# Fitting a helical minibinder to the polar loops of MPT63

The site considered here on MPT63, an immunogenic protein from Mycobacterium tuberculosis, is built largely from loops. It offers small polar side chains, amides and exposed backbone, with a few larger hydrophobic groups among them. Water already suits much of this surface, so a binder has to compensate for the hydrogen bonds it displaces.

The target sequence: AYPITGKLGSELTMTDTVGQVVLGWKVSDLKSSTAVIPGYPVAGQVWEATATVNAIRGSVTPAVSQFNARTADGINYRVLWQAAGPDTISGATIPQGEQSTGKIYFDVTGPSPTIVAMNNGMEDLLIWEP

The starting 76-residue minibinder: SLYDEAERILKGSKKYKSAVDIILEGLKFIRDNDGFDLIDQPYLYTLSVYNGTKSPEAKEIFKKLLEIIEKIKEQQ

The two are predicted to dock like this:
């Protein structure tokens, strides 16, 4: 059952909705960033984390848009999935047995976040906390 | 345009505002910045909401959005 919660730096495993695909996500190094996101009008301070997606069973197209940075008292900051730089995690489909690592970015408009969460628009799926 | 059709559906739905805002902002960004190579992200997000909700009303809304985004992908 979701959410699955773990420490930042740990791999958390989920399935797609149909249960055919199994993937792991690892998120670490949540911190402020000097990255520039061309074409996007950032409202606050850019923050970053390092994410690795692991295609355990089946092919995985990473749903980067599900990420949020979150404060301890529940304020969410949206992922800047629009980032397309060379350090940014790729949205490309990953074959079974492979993994992809890159940065994810957030538009932090308030207090500093300490948590990263994946949310499907209805509920949290994965949560990384200190 | 197809983007305008998606916007109309999204703005008409107050019940799912968080998901609606994320999808709408994403589609507007792609349209306004010639960012078609990123279209899979609003597609996957919408698909995730569609698959995750048990509400028949929500499923219908997000199914229509998926169909529109699929047409955008086909035309690009």

All structures and binding effects described here are computed, not measured. Each variant is built on and compared with the reference, the best design so far, and its substitutions carry forward only if it becomes the new reference.

## The helices facing the target

G26L/Y45N/S48Y/N51T is predicted to weaken binding. In the reference, binder Tyr45 lies against target Ser65, Gln66, Asn120 and Gly121, while binder Ser48 hydrogen-bonds to target Gln66. Shrinking the first and enlarging the second may spoil that fit, but the variant cannot be placed reliably on the target.

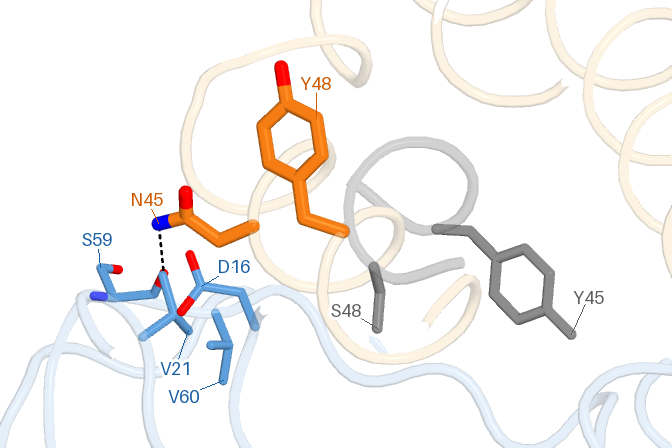
Y45N and S48Y near target Asp16, Val21, Ser59 and Val60, with the old binder overlaid on the new pose, old side chains in gray, new ones in orange and target residues in blue. These views use one predicted model apiece and draw its polar contacts as dashes; the text goes by what most predictions agree on, which may be fewer bonds.

I22A/I30L leaves predicted binding about the same. Binder Ala22 settles against target Arg78, while binder position 30 loses its contact with target Trp81. Binder Glu25 also switches its hydrogen bond from target Tyr40 to Gln82, so gains and losses may cancel.

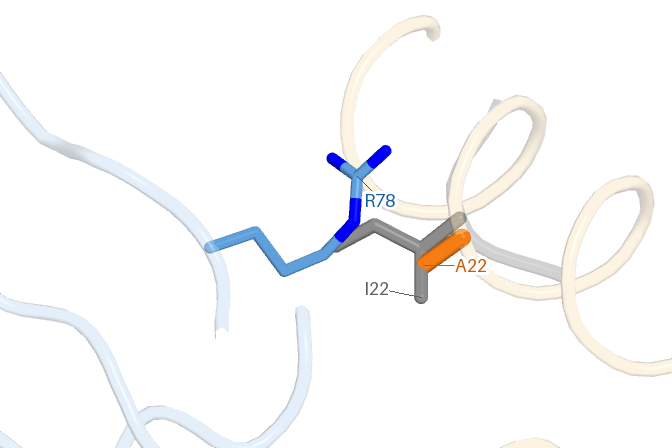
I22A beside target Arg78.

With L44H/Y45D, binding is expected to weaken. Binder Leu44 normally rests on target Thr61 and Ala63, next to the binder's Tyr45 ring. No dependable pose emerges, though trading these side chains for polar or charged ones plausibly makes the patch costlier to bury.

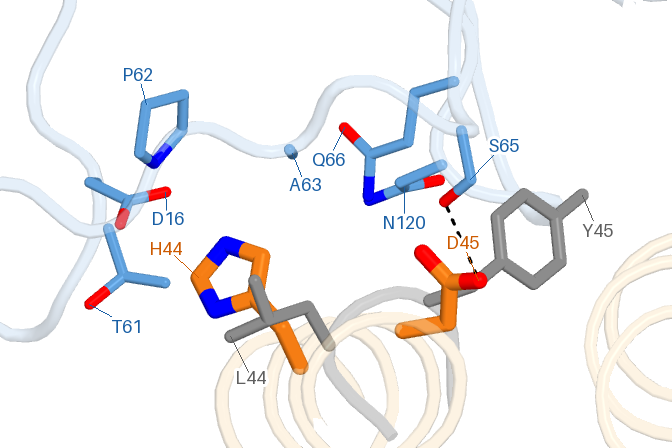
Y45D and L44H among target Thr61, Ala63, Ser65, Gln66 and Asn120.

## Around the target's Asn120 loop

N33T/V49T is predicted to strengthen binding and becomes the reference. Threonine is branched like valine, and binder Thr49 keeps the contact with target Met122 while adding a hydrogen bond to the backbone of target Asn120. Binder Ala19 also gains contact with target Gly121. Since binder Thr33 has no lasting partner, V49T is the likelier contributor, though it is not tested alone.

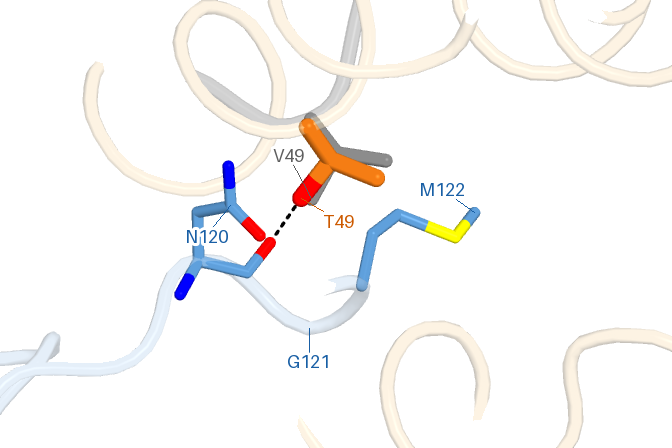
V49T beside target Asn120, Gly121 and Met122.

S1D/G12K/E67K/Q76N has little effect on predicted binding. None of these binder positions engages the target consistently, before or after, which probably explains why the changes in charge are tolerated.

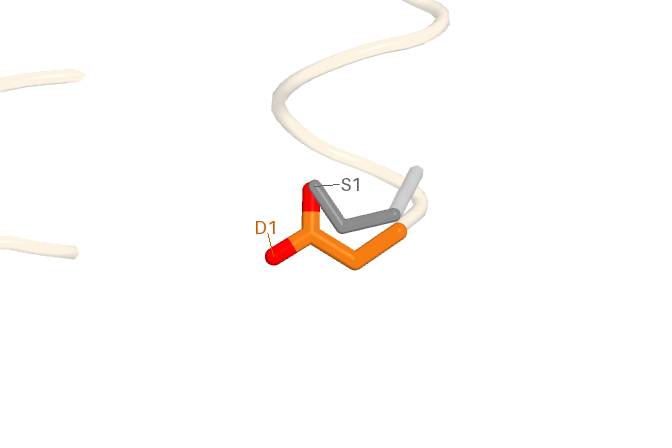
S1D, with no target residue close enough to draw.

The prediction for Y16L/A19R is weaker binding. Binder Leu16 loses the contact that tyrosine makes with target Met122, and the long Arg19 only grazes target Gly121, where alanine fits closely. Binder Tyr45 also slips off target Ser65 and Gln66, suggesting that the disturbance spreads.

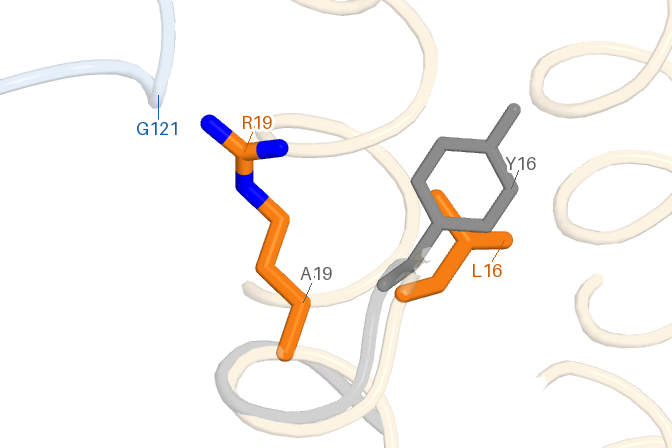
A19R and Y16L with target Gly121, the old binder overlaid on the new pose.

Y45H/T49A is also predicted to weaken binding. Binder His45 finds hydrogen bonds to target Ser65 and the Asn120 backbone, but binder Ala49 gives up threonine's bond and most of its contact with target Met122. Binder Gln41 loses hydrogen bonding to target Ser65 as well. The new polar contacts apparently fall short of replacing the old ones.

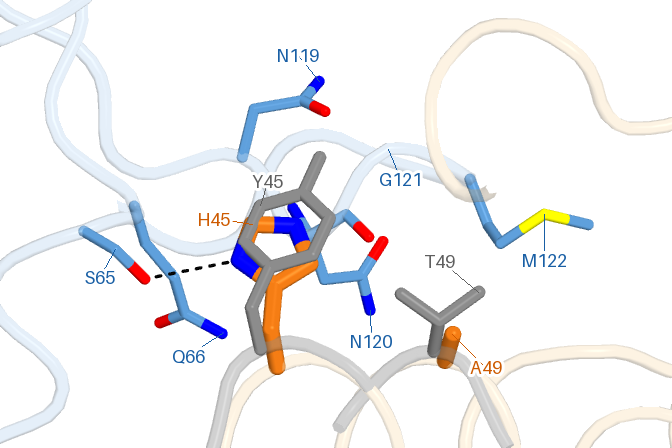
Y45H and T49A with target Ser65, Gln66 and Asn119 through Met122.

## From target Pro62 across to Gln82

Y16E/Q41D is predicted to weaken binding sharply. Binder Gln41 hydrogen-bonds to the backbone of target Pro62, Val64 and Ser65 and leans on target Trp81. Aspartate is shorter, charged and lacks the amide's donor group, so it is unlikely to sustain that network. The variant has no reliable pose, and losing binder Tyr16 may contribute.

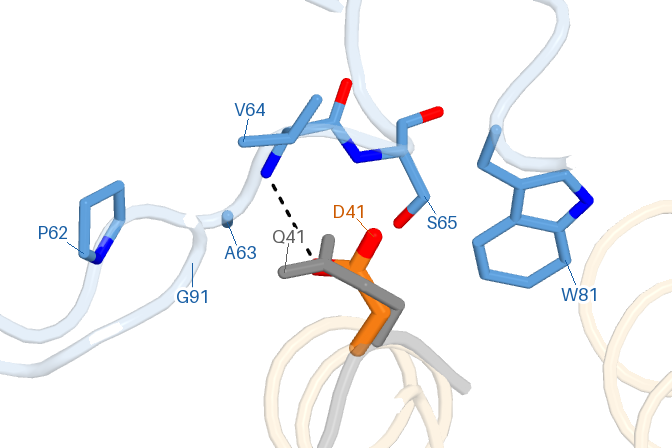
Q41D with target Pro62 through Ser65, Trp81 and Gly91.

Modelled binding weakens with A19N/G26L/F29S/S48F. The binder adopts a different pose, in which its Asn19 hydrogen-bonds to target Asn68 and the Ser65 backbone. Gone, however, are binder Phe29's contact with target Gln82 and binder Ser48's hydrogen bond to target Gln66. With the whole binder repositioned, no single substitution can be blamed.

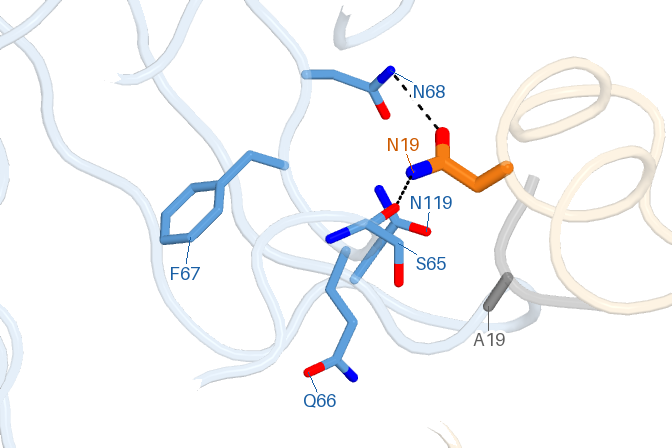
A19N near target Ser65, Asn68 and Asn119, the old binder overlaid on the new pose.

A19N/E25S/F29N/T49H greatly weakens predicted binding. In the reference, binder Glu25 hydrogen-bonds to target Tyr40 and forms a salt bridge with target Arg78, while binder Thr49 holds the target's Asn120 loop. Disturbing both regions may be too much, but there is no trustworthy pose to confirm it.

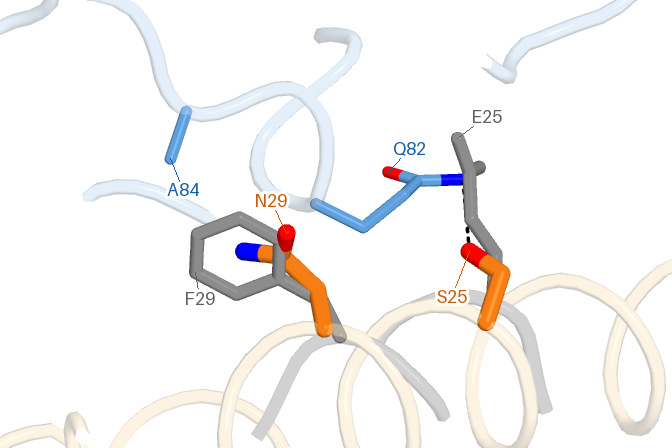
F29N and E25S near target Gln82 and Ala84, the old binder overlaid on the new pose.

Y16K/E25W/Y45T/T49Y is expected to weaken binding. The pose shifts, and binder Trp25 spreads over a target patch that includes Ile37, Tyr40 and Leu80. Binder positions 45 and 49 leave the target's Asn120 loop for its Trp81 and Arg78, respectively. The broad new contact seems not to repay the loss of that loop.

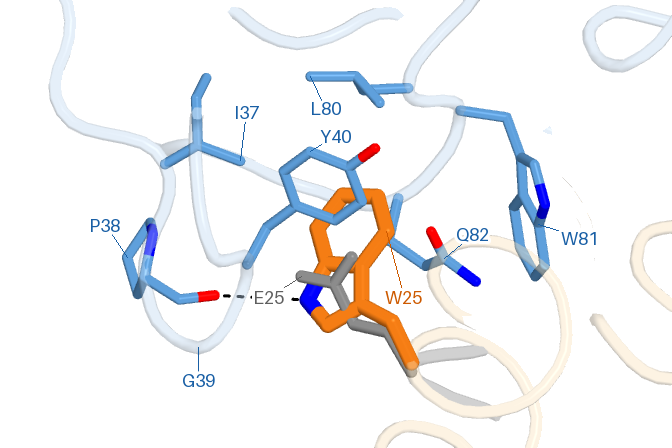
E25W with target Ile37 through Tyr40 and Leu80 through Gln82, the old binder overlaid on the new pose.

## Along the binder's third helix

For F29N/Y45Q, predicted binding holds roughly steady. Both rings give way to hydrogen-bonding amides: binder Asn29 pairs with target Gln82, and binder Gln45 with target Gln66 and the Asn120 backbone. Binder Ile22 also packs more extensively. On this polar surface, well-placed amides can apparently stand in for ring contacts.

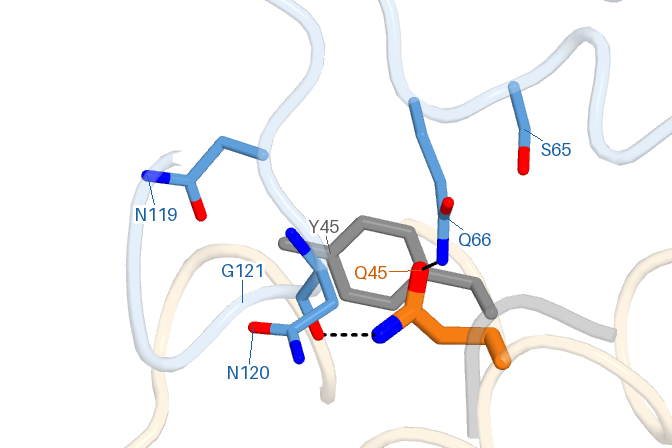
Y45Q with target Ser65, Gln66 and Asn119 through Gly121.

D21E/Y50F makes no appreciable difference to predicted binding. Both substitutions are conservative, and neither binder position has a persistent target partner with either side chain.

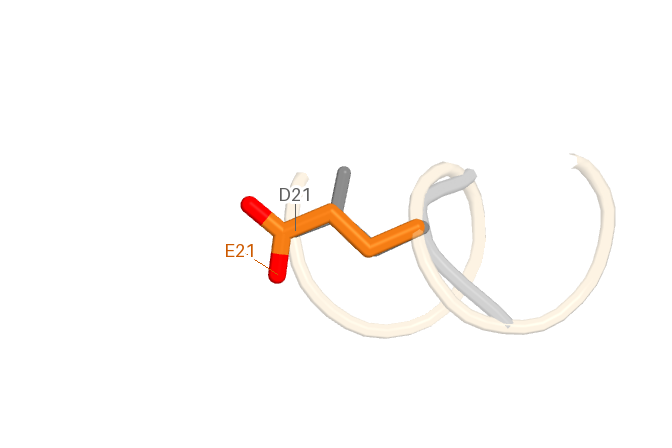
D21E, with no target residue near enough to show.

E7L/Y45F is predicted to strengthen binding substantially and becomes the reference. Binder Phe45 keeps the ring contacts with target Ser65, Gln66, Asn120 and Gly121 but drops tyrosine's hydrogen bond to the Gly121 backbone. The salt bridge from binder Glu25 to target Arg78 also disappears, as binder Ile22 moves against that arginine.

These contacts do not readily explain so large a gain. Perhaps burying the hydroxyl costs more than its bond returns. Binder Leu7 makes no lasting target contact, but an indirect contribution cannot be excluded.

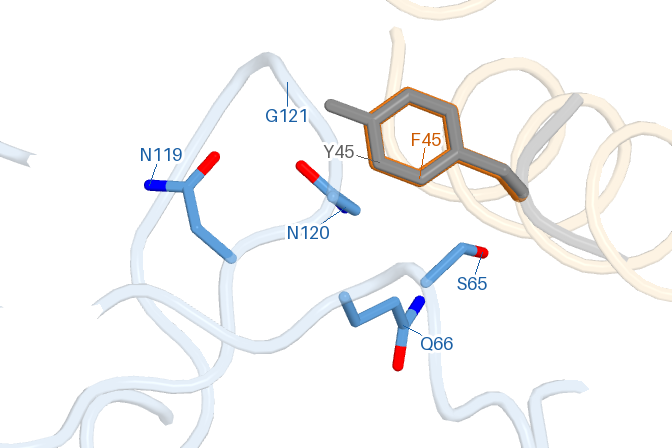
Y45F with target Ser65, Gln66 and Asn119 through Gly121.

With L44T/T53I, predicted binding weakens markedly. Binder Thr44 still meets target Ala63 but no longer reaches target Thr61, and the backbone of binder Gln41 loses its bond to target Ser65. Binder Ile53 gains closer contact with target Met122, and the salt bridge returns. That these gains do not compensate suggests leucine's nonpolar reach matters.

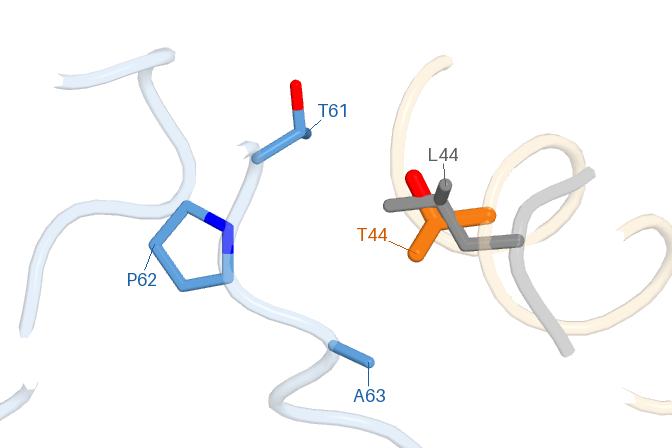
L44T beside target Thr61, Pro62 and Ala63.

F45L/A58M is likewise predicted to weaken binding greatly. Binder Leu45 retains only target Asn120 among the ring's partners, and binder Ser48 loses its hydrogen bond to target Gln66. Binder Met58 finds no stable contact. Hydrophobicity alone seems insufficient at position 45, since branched leucine offers neither a flat face nor glutamine's hydrogen bonds.

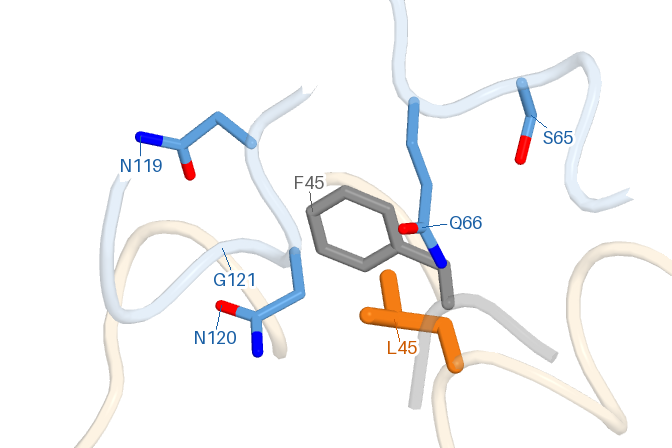
F45L with target Ser65, Gln66 and Asn119 through Gly121.

Y16N/K28Q/I30V/G52S strengthens predicted binding and becomes the reference. Where glycine only brushes target Asn120 and Glu123, binder Ser52 hydrogen-bonds to both, and binder Ser48 gains a bond to the same asparagine. Binder Asn16 preserves the contact with target Met122, while binder Gln28 and Val30 have no regular partners. G52S is the most plausible contributor, although its effect is not isolated.

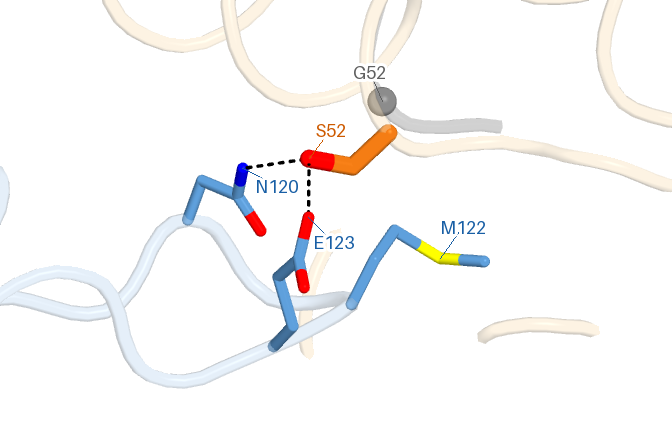
G52S beside target Asn120, Met122 and Glu123.

## The whole interface

This last variant is the best overall, carrying E7L/Y16N/K28Q/I30V/N33T/Y45F/V49T/G52S. It is predicted to bind far more strongly than the starting design, and its interface is modelled with confidence.

Its sequence: SLYDEALRILKGSKKNKSAVDIILEGLQFVRDTDGFDLIDQPYLFTLSTYNSTKSPEAKEIFKKLLEIIEKIKEQQ

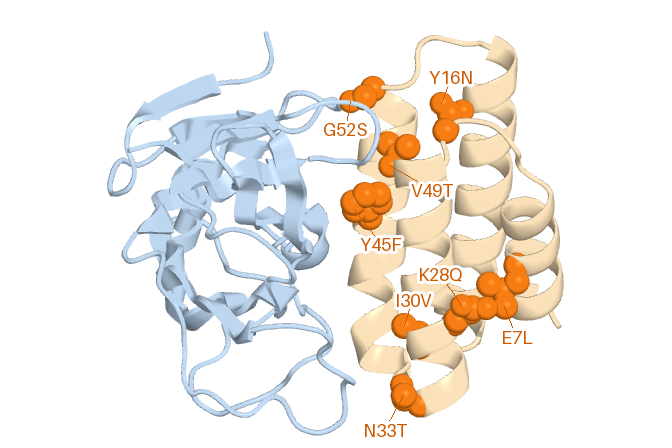
The final complex, with the target in pale blue, the binder in pale orange and side chains that differ from the start as orange spheres.

The predictions favor an interface carried by the binder's third helix. Glutamine at position 41 supplies an amide for the exposed backbone of target Pro62, Val64 and Ser65. Leucine at 44 covers target Thr61 and Ala63, and phenylalanine at 45 lays a flat ring against target Ser65, Gln66 and Asn120. Small hydroxyl-bearing side chains at binder positions 48, 49 and 52 then share out hydrogen bonds to target Gln66, Asn120 and Glu123.

Around this core, the favored design keeps a small binder Ala19 against target Gly121, binder Ile22 on target Arg78, and binder Glu25 bonded to target Tyr40. Binder positions 16 and 29 appear to accept either a ring or an amide that maintains contact with target Met122 and Gln82, respectively.

The predictions disfavor variants with aspartate at binder position 41 or 45, a polar residue at 44, leucine at 45, or bulky side chains at 19, 48 and 49, though each appears only alongside other substitutions. They also suggest that a new salt bridge or a broad peripheral contact is a poor trade for loosening the third helix's fit.